Antibody substitutions against a Solobacterium PTS EIIA domain

The starting design was an antibody Fv that lay across a mostly helical face of a PTS EIIA type-4 domain-containing protein from Solobacterium. The structures, and whether each substitution helped or hurt binding, were computed and never checked by experiment.

Target: MIGLIITGNGKFPEGVSSAVEILSGKLEAYETVSFLLEETVDQFINRLRTAIESMKQSGNILIMADVLDSTTYREACTLAKEYAAECNIDVVAGLNVGMVLQASMARSYIHNVNDLAALAVEAGHSQIVDFDEKLPDEDIA

Starting design: VH: QVQLVQSGAEVKKPGASVKVSCKAFGYSKTFYFIHWVRQAPGQGLEWVGWILVKFNIINYAQKFQGRVTMTRDTSISTAYMELSRLRSDDTAVYYCARQDFVFFYLDIWGQGTMVTVSS VL: DIQMTQSPSSVSASVGDRVTIACRASESVFLFLNWYQQRPGKAPQLLIYAGITRASGVPSRFSGSGSGTDFTLTINSLQPEDFATYYCQQFGPFRVTFGGGTKLEIK

Computed backbone of the complex, before any changes:
Amino acid sequence: MIGLIITGNGKFPEGVSSAVEILSGKLEAYETVSFLLEETVDQFINRLRTAIESMKQSGNILIMADVLDSTTYREACTLAKEYAAECNIDVVAGLNVGMVLQASMARSYIHNVNDLAALAVEAGHSQIVDFDEKLPDEDIA
Amino acid sequence: QVQLVQSGAEVKKPGASVKVSCKAFGYSKTFYFIHWVRQAPGQGLEWVGWILVKFNIINYAQKFQGRVTMTRDTSISTAYMELSRLRSDDTAVYYCARQDFVFFYLDIWGQGTMVTVSS
Amino acid sequence: DIQMTQSPSSVSASVGDRVTIACRASESVFLFLNWYQQRPGKAPQLLIYAGITRASGVPSRFSGSGSGTDFTLTINSLQPEDFATYYCQQFGPFRVTFGGGTKLEIK
């Protein structure tokens, strides 16, 4: 089973995970790593490394980060490269609840982490809409 | 504006095979699930399976394992379901339907394809 | 596979009535339960997803409730177009099961 690590600034990982558990129940092979206000970057990296170490025997880990090009995303990408000889790690950013839901469920039939990442990105985009885009009376054009 | 258009009705003899097509229009995404669901006359809905089109990943209902083959041609945005060794109780309307990524509902349905299996 | 038990199998009602349709799963499906309406000769149409959320364009007289194993579709103040067959559907663990259907007929 592909391991999932949810990482982000503050309590974002816990908040997203709380929403996912309401919708789908408790998840296995699933860790959260928050970058807290009072932490140094090195402390965050060590906790992210610990999460990776706890899951690397699966051979595949998808790390899902809150914000593109933030510390959480960049350090996840750095660690993914560092662990490349030991397991396949992919990283996605711009996390929302839809990405986590789809990725967590799809692990039962997707075993390649890059395919899971691509699916997660598509799922995330599907949940980003403006109110006017959802209004009724869409005609076939 | 997104729609699924299926191939026309088929009449087959027992033991033959049938291949139903499902062409997608108005899709801007490369990533979607196509489900196949059938309905015998006067009966309820019965799931046949799904295909995740981009990766050619397939899941068949156990009842159809060994008789159904789902394929796709991404160059023409078309999915196919082939059912072999047809029996009279395979007479049904066969629907294709698109799955939403997040909540796993079937939001867009094709018009259905009547498959009649008779001697 | 998760079994879906839908009741009643049919119901007769008049325009303006309130109707309740039940769906029970053999094990928890959390909120992964959807409802469809099928009018005679037509493909099914999504009504409710995630147990309680109305699909786009679905009138407010339709409401879904429940979670886990027990789900209900309620139609308040029936309209002539509501006489159809209704199906519940689950999608866990990546295998689909439909309920047996409930035919809503005019009295």

HC and LC mark the antibody's heavy and light chains, and numbering runs sequentially along each chain. The interface was largely aromatic. HC Phe33, Trp50 and Ile57 gathered with LC Phe94 around target Tyr109, while HC Phe31 rested on target Leu119 and Glu122. From CDR-H3, HC Phe101, Val102 and Phe104 covered a helical patch including target Gly98, Gln102, Met105 and Ala123. LC Phe30 and Phe32 met target Ser24.

The first design, HC Asp100→Asn/Phe101→Leu/Val102→Pro with LC Phe30→Leu, was predicted to leave binding about the same. HC Leu101 stayed against target Glu122 and Ala123 and added a backbone hydrogen bond to Ser126. The proline exchanged target Ala123 for Leu101 and Gln102, and LC Leu30 exchanged target Gly25 for Leu23. Contacts were mostly redistributed, and the start remained the working design.

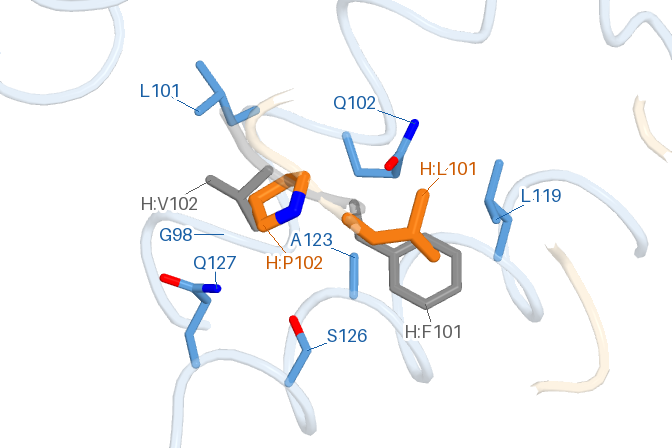
HC Val102→Pro/Phe101→Leu, with old side chains in gray, new ones in orange, and target residues including Gly98, Gln102, Ala123 and Ser126 in blue. Here and below, any dashes link polar atoms that lie close in one sampled model; the text counts only contacts that most of the models share.

HC Leu52→Asp/Asp100→Tyr/Phe104→Arg with LC Phe30→Ser was strongly disfavored by the calculation. The complex could not be modelled reliably, so the new contacts are unknown. Replacing the rings that had covered target Met105 and Ser24 with charged or polar groups may have cost nonpolar contact, but no single substitution can be blamed.

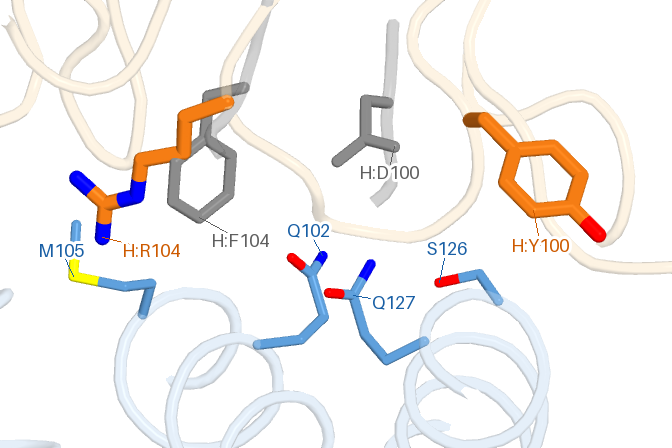
HC Phe104→Arg/Asp100→Tyr, laid onto the earlier design's pose, with target Gln102, Met105, Ser126 and Gln127.

HC Phe33→Leu/Asp100→Lys/Val102→Thr with LC Phe30→Trp was predicted to weaken binding. Its placement was also uncertain. It removed a ring from beside target Tyr109 and put a hydroxyl where valine had met target Gly98, Ala123 and Gln127, either of which might have contributed.

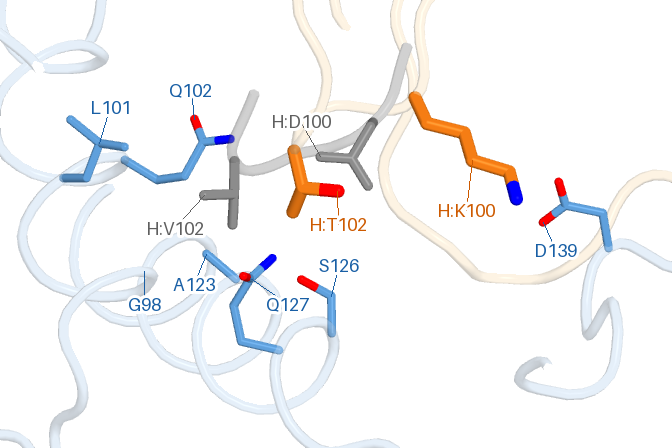
HC Val102→Thr/Asp100→Lys with target Gly98, Gln102, Ala123 and Gln127.

HC Phe101→Leu alone was predicted to strengthen binding and became the working design. Leucine preserved the contacts with target Glu122 and Ala123, and its backbone hydrogen-bonded to target Gln102, which HC Phe104 no longer touched. The smaller hydrophobic side chain probably let the loop settle better, a benefit apparently offset by its companions in the first design.

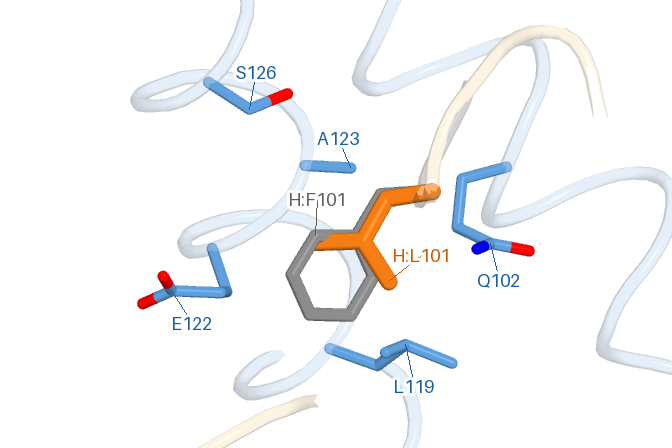
HC Phe101→Leu with target Gln102, Leu119, Glu122 and Ala123.

Next came HC Val102→Gln, which the calculation disfavored. Valine had fitted against target Gly98 and Gln127, whereas glutamine lay against Ser126. Contacts gained elsewhere with target Ile110, Leu119 and Gln102 did not compensate. A helical glycine leaves a shallow hollow, which plausibly suited the compact valine better than a long polar chain.

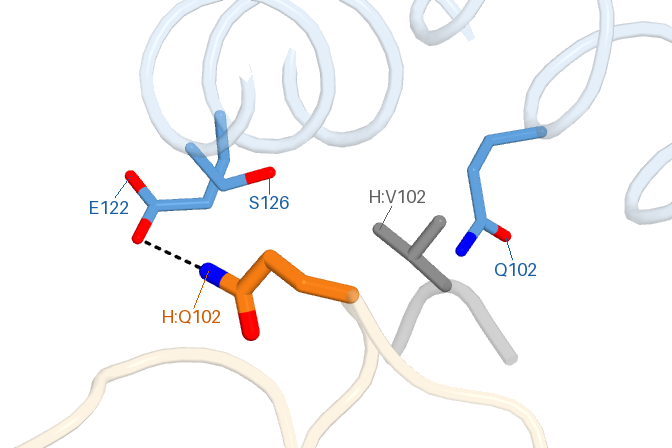
HC Val102→Gln, with the old binder laid onto the new pose, beside target Gln102, Glu122 and Ser126.

LC Phe30→Trp made little difference to predicted binding and was not kept. The indole covered target Ser24 and Gly25 just as the phenyl ring had, while LC Phe32 lost touch with target Leu23. The extra aromatic surface found no new partner.

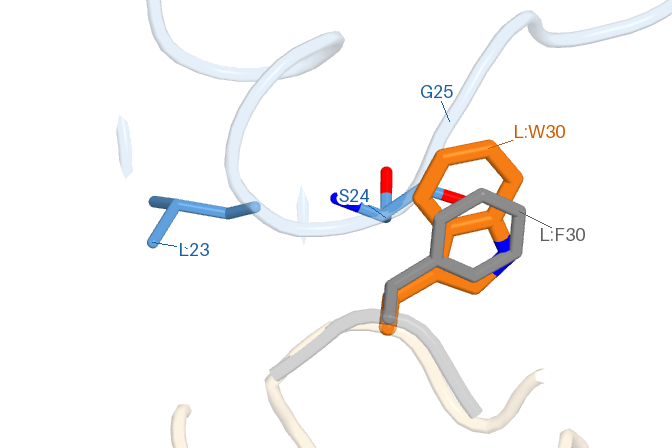
LC Phe30→Trp with target Leu23, Ser24 and Gly25.

With HC Arg98→Tyr, computed binding was essentially unchanged, so arginine stayed. It had only grazed target Glu138, and tyrosine made no lasting contact. The backbones of HC Thr30 and Phe31 gained hydrogen bonds to target Glu122, but HC Val102 came away from target Gly98 and Gln127. These and other changes may have cancelled.

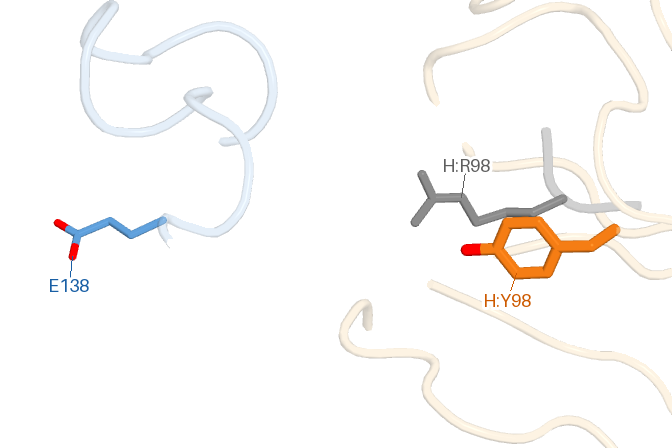
HC Arg98→Tyr with target Glu138.

HC Phe33→Tyr was predicted to boost binding and joined HC Leu101 in the working design. The ring still leaned on target Tyr109, and the residue now hydrogen-bonded to both Tyr109 and Gln102 of the target. The hydroxyl seems to have added polar anchoring without sacrificing aromatic contact. Elsewhere, HC Lys29 formed a salt bridge with target Glu122, HC Phe55 reached target Ile110, and HC Phe103 reached target Leu23.

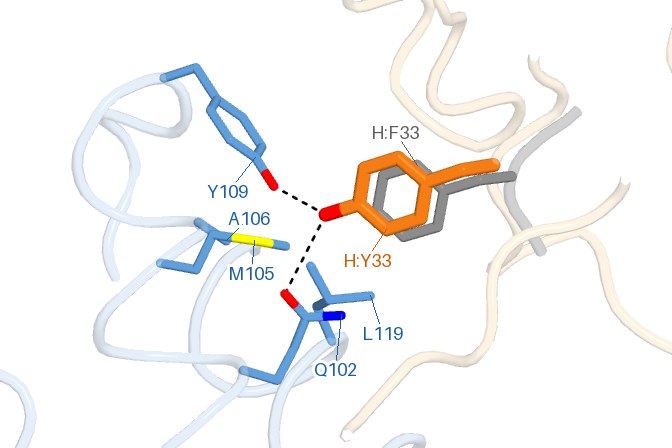
HC Phe33→Tyr with target Gln102, Met105 and Tyr109.

For HC Leu101→Gln, the prediction was greatly diminished binding. Glutamine merely brushed target Glu122 and Ala123, where leucine had sat closely. The backbone hydrogen bond to target Gln102 disappeared, as did the HC Lys29 salt bridge. Despite the glutamate's charge, this patch appears to present a nonpolar surface, made of its methylenes and the alanine's methyl.

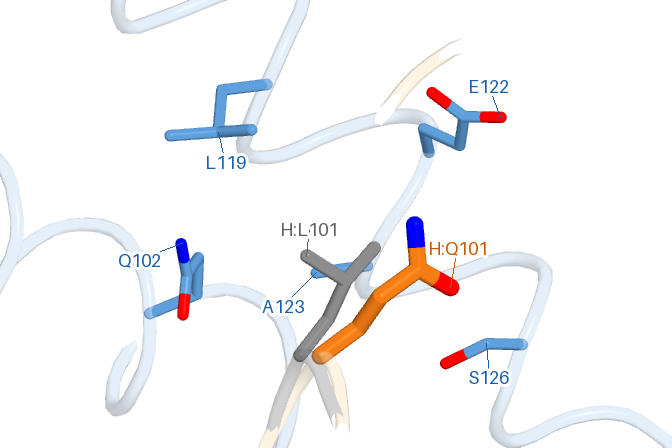
HC Leu101→Gln with target Gln102, Glu122, Ala123 and Ser126.

HC Phe31→Ile/Leu52→Tyr/Gln99→Leu/Leu101→Asn was predicted to weaken binding sharply. Asparagine retained the backbone bond to target Gln102 but lost Glu122 and Ala123, so that bond alone was apparently insufficient. HC Ile31 gave up target Ala118 and Leu119, although HC Tyr52 picked up the latter. HC position 99 had no stable contact before or after. Lost hydrophobic coverage is a likely cause, though the substitutions cannot be separated.

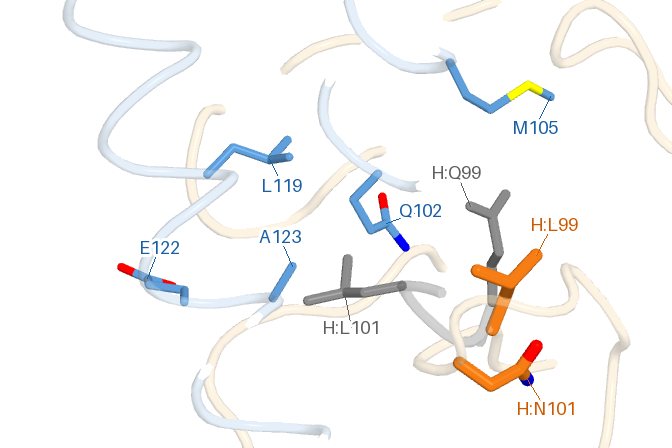
HC Leu101→Asn/Gln99→Leu with target Gln102, Met105, Glu122 and Ala123.

HC Phe31→Trp with LC Phe30→Tyr/Leu31→Met/Phe94→Pro came out about even in the calculation and was set aside. The first three positions kept their partners, including a hydrogen bond between the backbones of LC residue 31 and target Leu23. LC Pro94 still met target Tyr109 but relinquished Met105 and Ser108, suggesting that the ring there was dispensable.

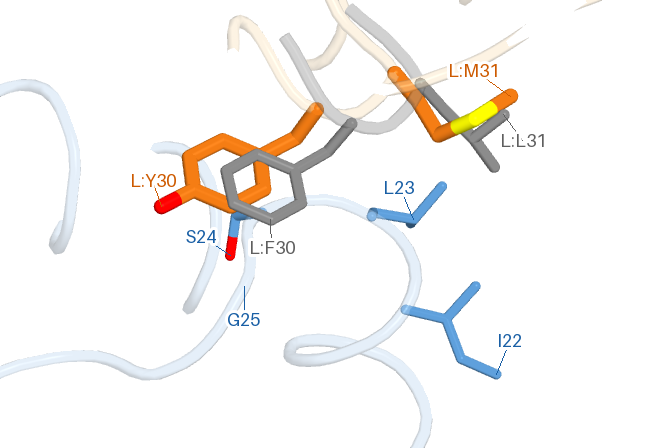
LC Phe30→Tyr/Leu31→Met with target Ile22, Leu23, Ser24 and Gly25.

HC Lys29→Ser/Phe31→Trp/Asp100→Pro with LC Phe94→Pro was favored by the calculation, and all four entered the working design. Their own contacts do not explain the gain. HC Ser29 lost the salt bridge, HC Trp31 covered the same target Ala118, Leu119 and Glu122, HC Pro100 had no persistent partner, and LC Pro94 only skimmed the target. The antibody shifted, however. HC Leu101 reached target Leu119, the HC Val102 backbone bonded to target Gln102, and HC Phe103 moved from target Leu23 to Gln127, while LC Phe91 left target Met105. The prolines may have reshaped the loops, but neither was tested alone.

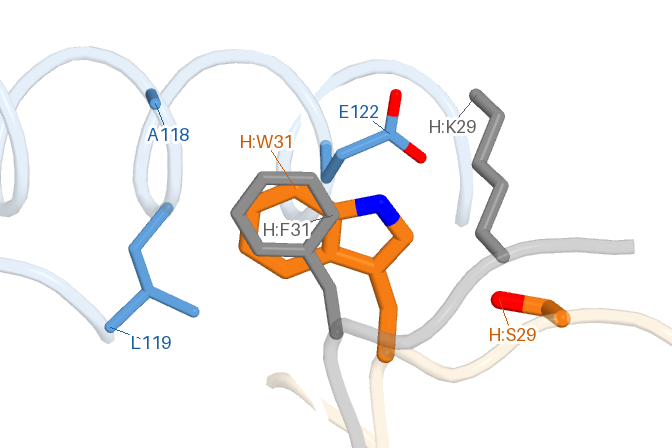
HC Phe31→Trp/Lys29→Ser with target Ala118, Leu119 and Glu122.

HC Leu52→Phe/Val102→Pro with LC Ile52→Phe/Arg95→Pro was predicted to diminish binding substantially. The pose moved, and HC Phe52 met target Leu119. HC Pro102 kept target Gly98 and Gln127 but lost Ala123 and the backbone bond to target Gln102. Neither LC position engaged the target steadily. Proline lacks an amide hydrogen and restricts the backbone, but it had been tolerated at HC 102 in the first design, so any cost probably depended on context.

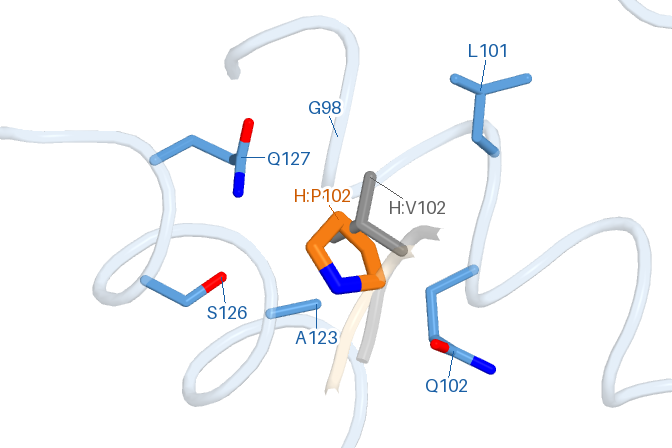
HC Val102→Pro with target Gly98, Gln102, Ala123 and Gln127.

LC Phe32→Tyr left predicted binding roughly level and was not adopted. Tyrosine kept target Leu23, Ser24 and Met105 and added a hydrogen bond to Ser24, while nearby contacts reshuffled. That bond may only have repaid the cost of taking the hydroxyl out of water.

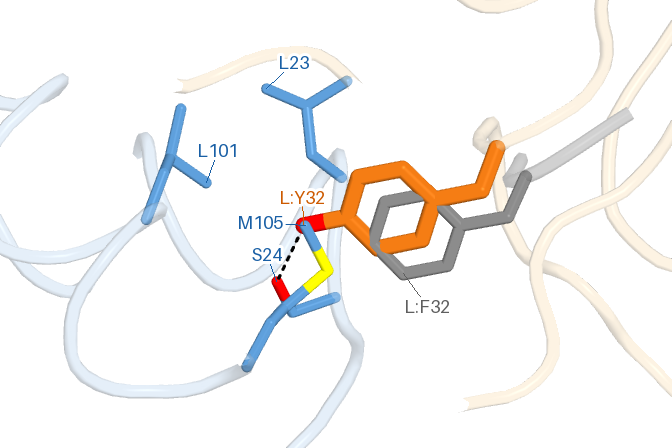
LC Phe32→Tyr with target Leu23, Ser24, Leu101 and Met105.

HC Phe104→Leu was neither favored nor disfavored by the calculation, and phenylalanine was retained. Leucine held target Met105 but lost target Leu101. As the pose adjusted, HC Val102 took over that contact, perhaps compensating for the smaller side chain.

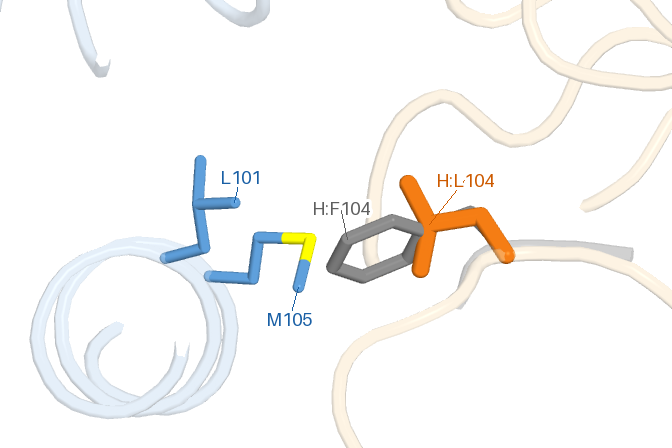
HC Phe104→Leu with target Leu101 and Met105.

The best design overall carried HC Lys29→Ser/Phe31→Trp/Phe33→Tyr/Asp100→Pro/Phe101→Leu and LC Phe94→Pro. It was predicted to bind far more strongly than the start, with a confidently modelled interface.

Final design: VH: QVQLVQSGAEVKKPGASVKVSCKAFGYSSTWYYIHWVRQAPGQGLEWVGWILVKFNIINYAQKFQGRVTMTRDTSISTAYMELSRLRSDDTAVYYCARQPLVFFYLDIWGQGTMVTVSS VL: DIQMTQSPSSVSASVGDRVTIACRASESVFLFLNWYQQRPGKAPQLLIYAGITRASGVPSRFSGSGSGTDFTLTINSLQPEDFATYYCQQFGPPRVTFGGGTKLEIK

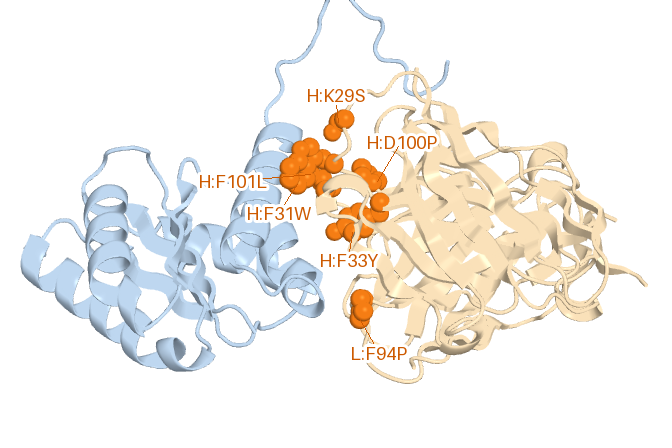
The whole final complex, with the target pale blue, the antibody pale orange, and side chains that differ from the start as orange spheres.

Against this target, the predictions favor close hydrophobic coverage of the helices, with hydrogen bonds to target Gln102 and Tyr109. The clearest preferences, each tested alone, are tyrosine at HC 33 to bridge those two residues, leucine at HC 101 against target Glu122 and Ala123, and compact valine over glutamine at HC 102 beside target Gly98. Around them, the models place an aromatic HC 31 on target Leu119, HC Trp50, Phe55 and Ile57 around target Tyr109 and Ile110, a hydrophobic HC 104 on target Met105, and LC 30 to 32 along target Ile22 to Gly25. Enlarging or hydroxylating those LC rings brought no predicted gain. The predictions argue against polar amide side chains at HC 101 and 102 and, less certainly, against trading interface rings for charged or small polar residues.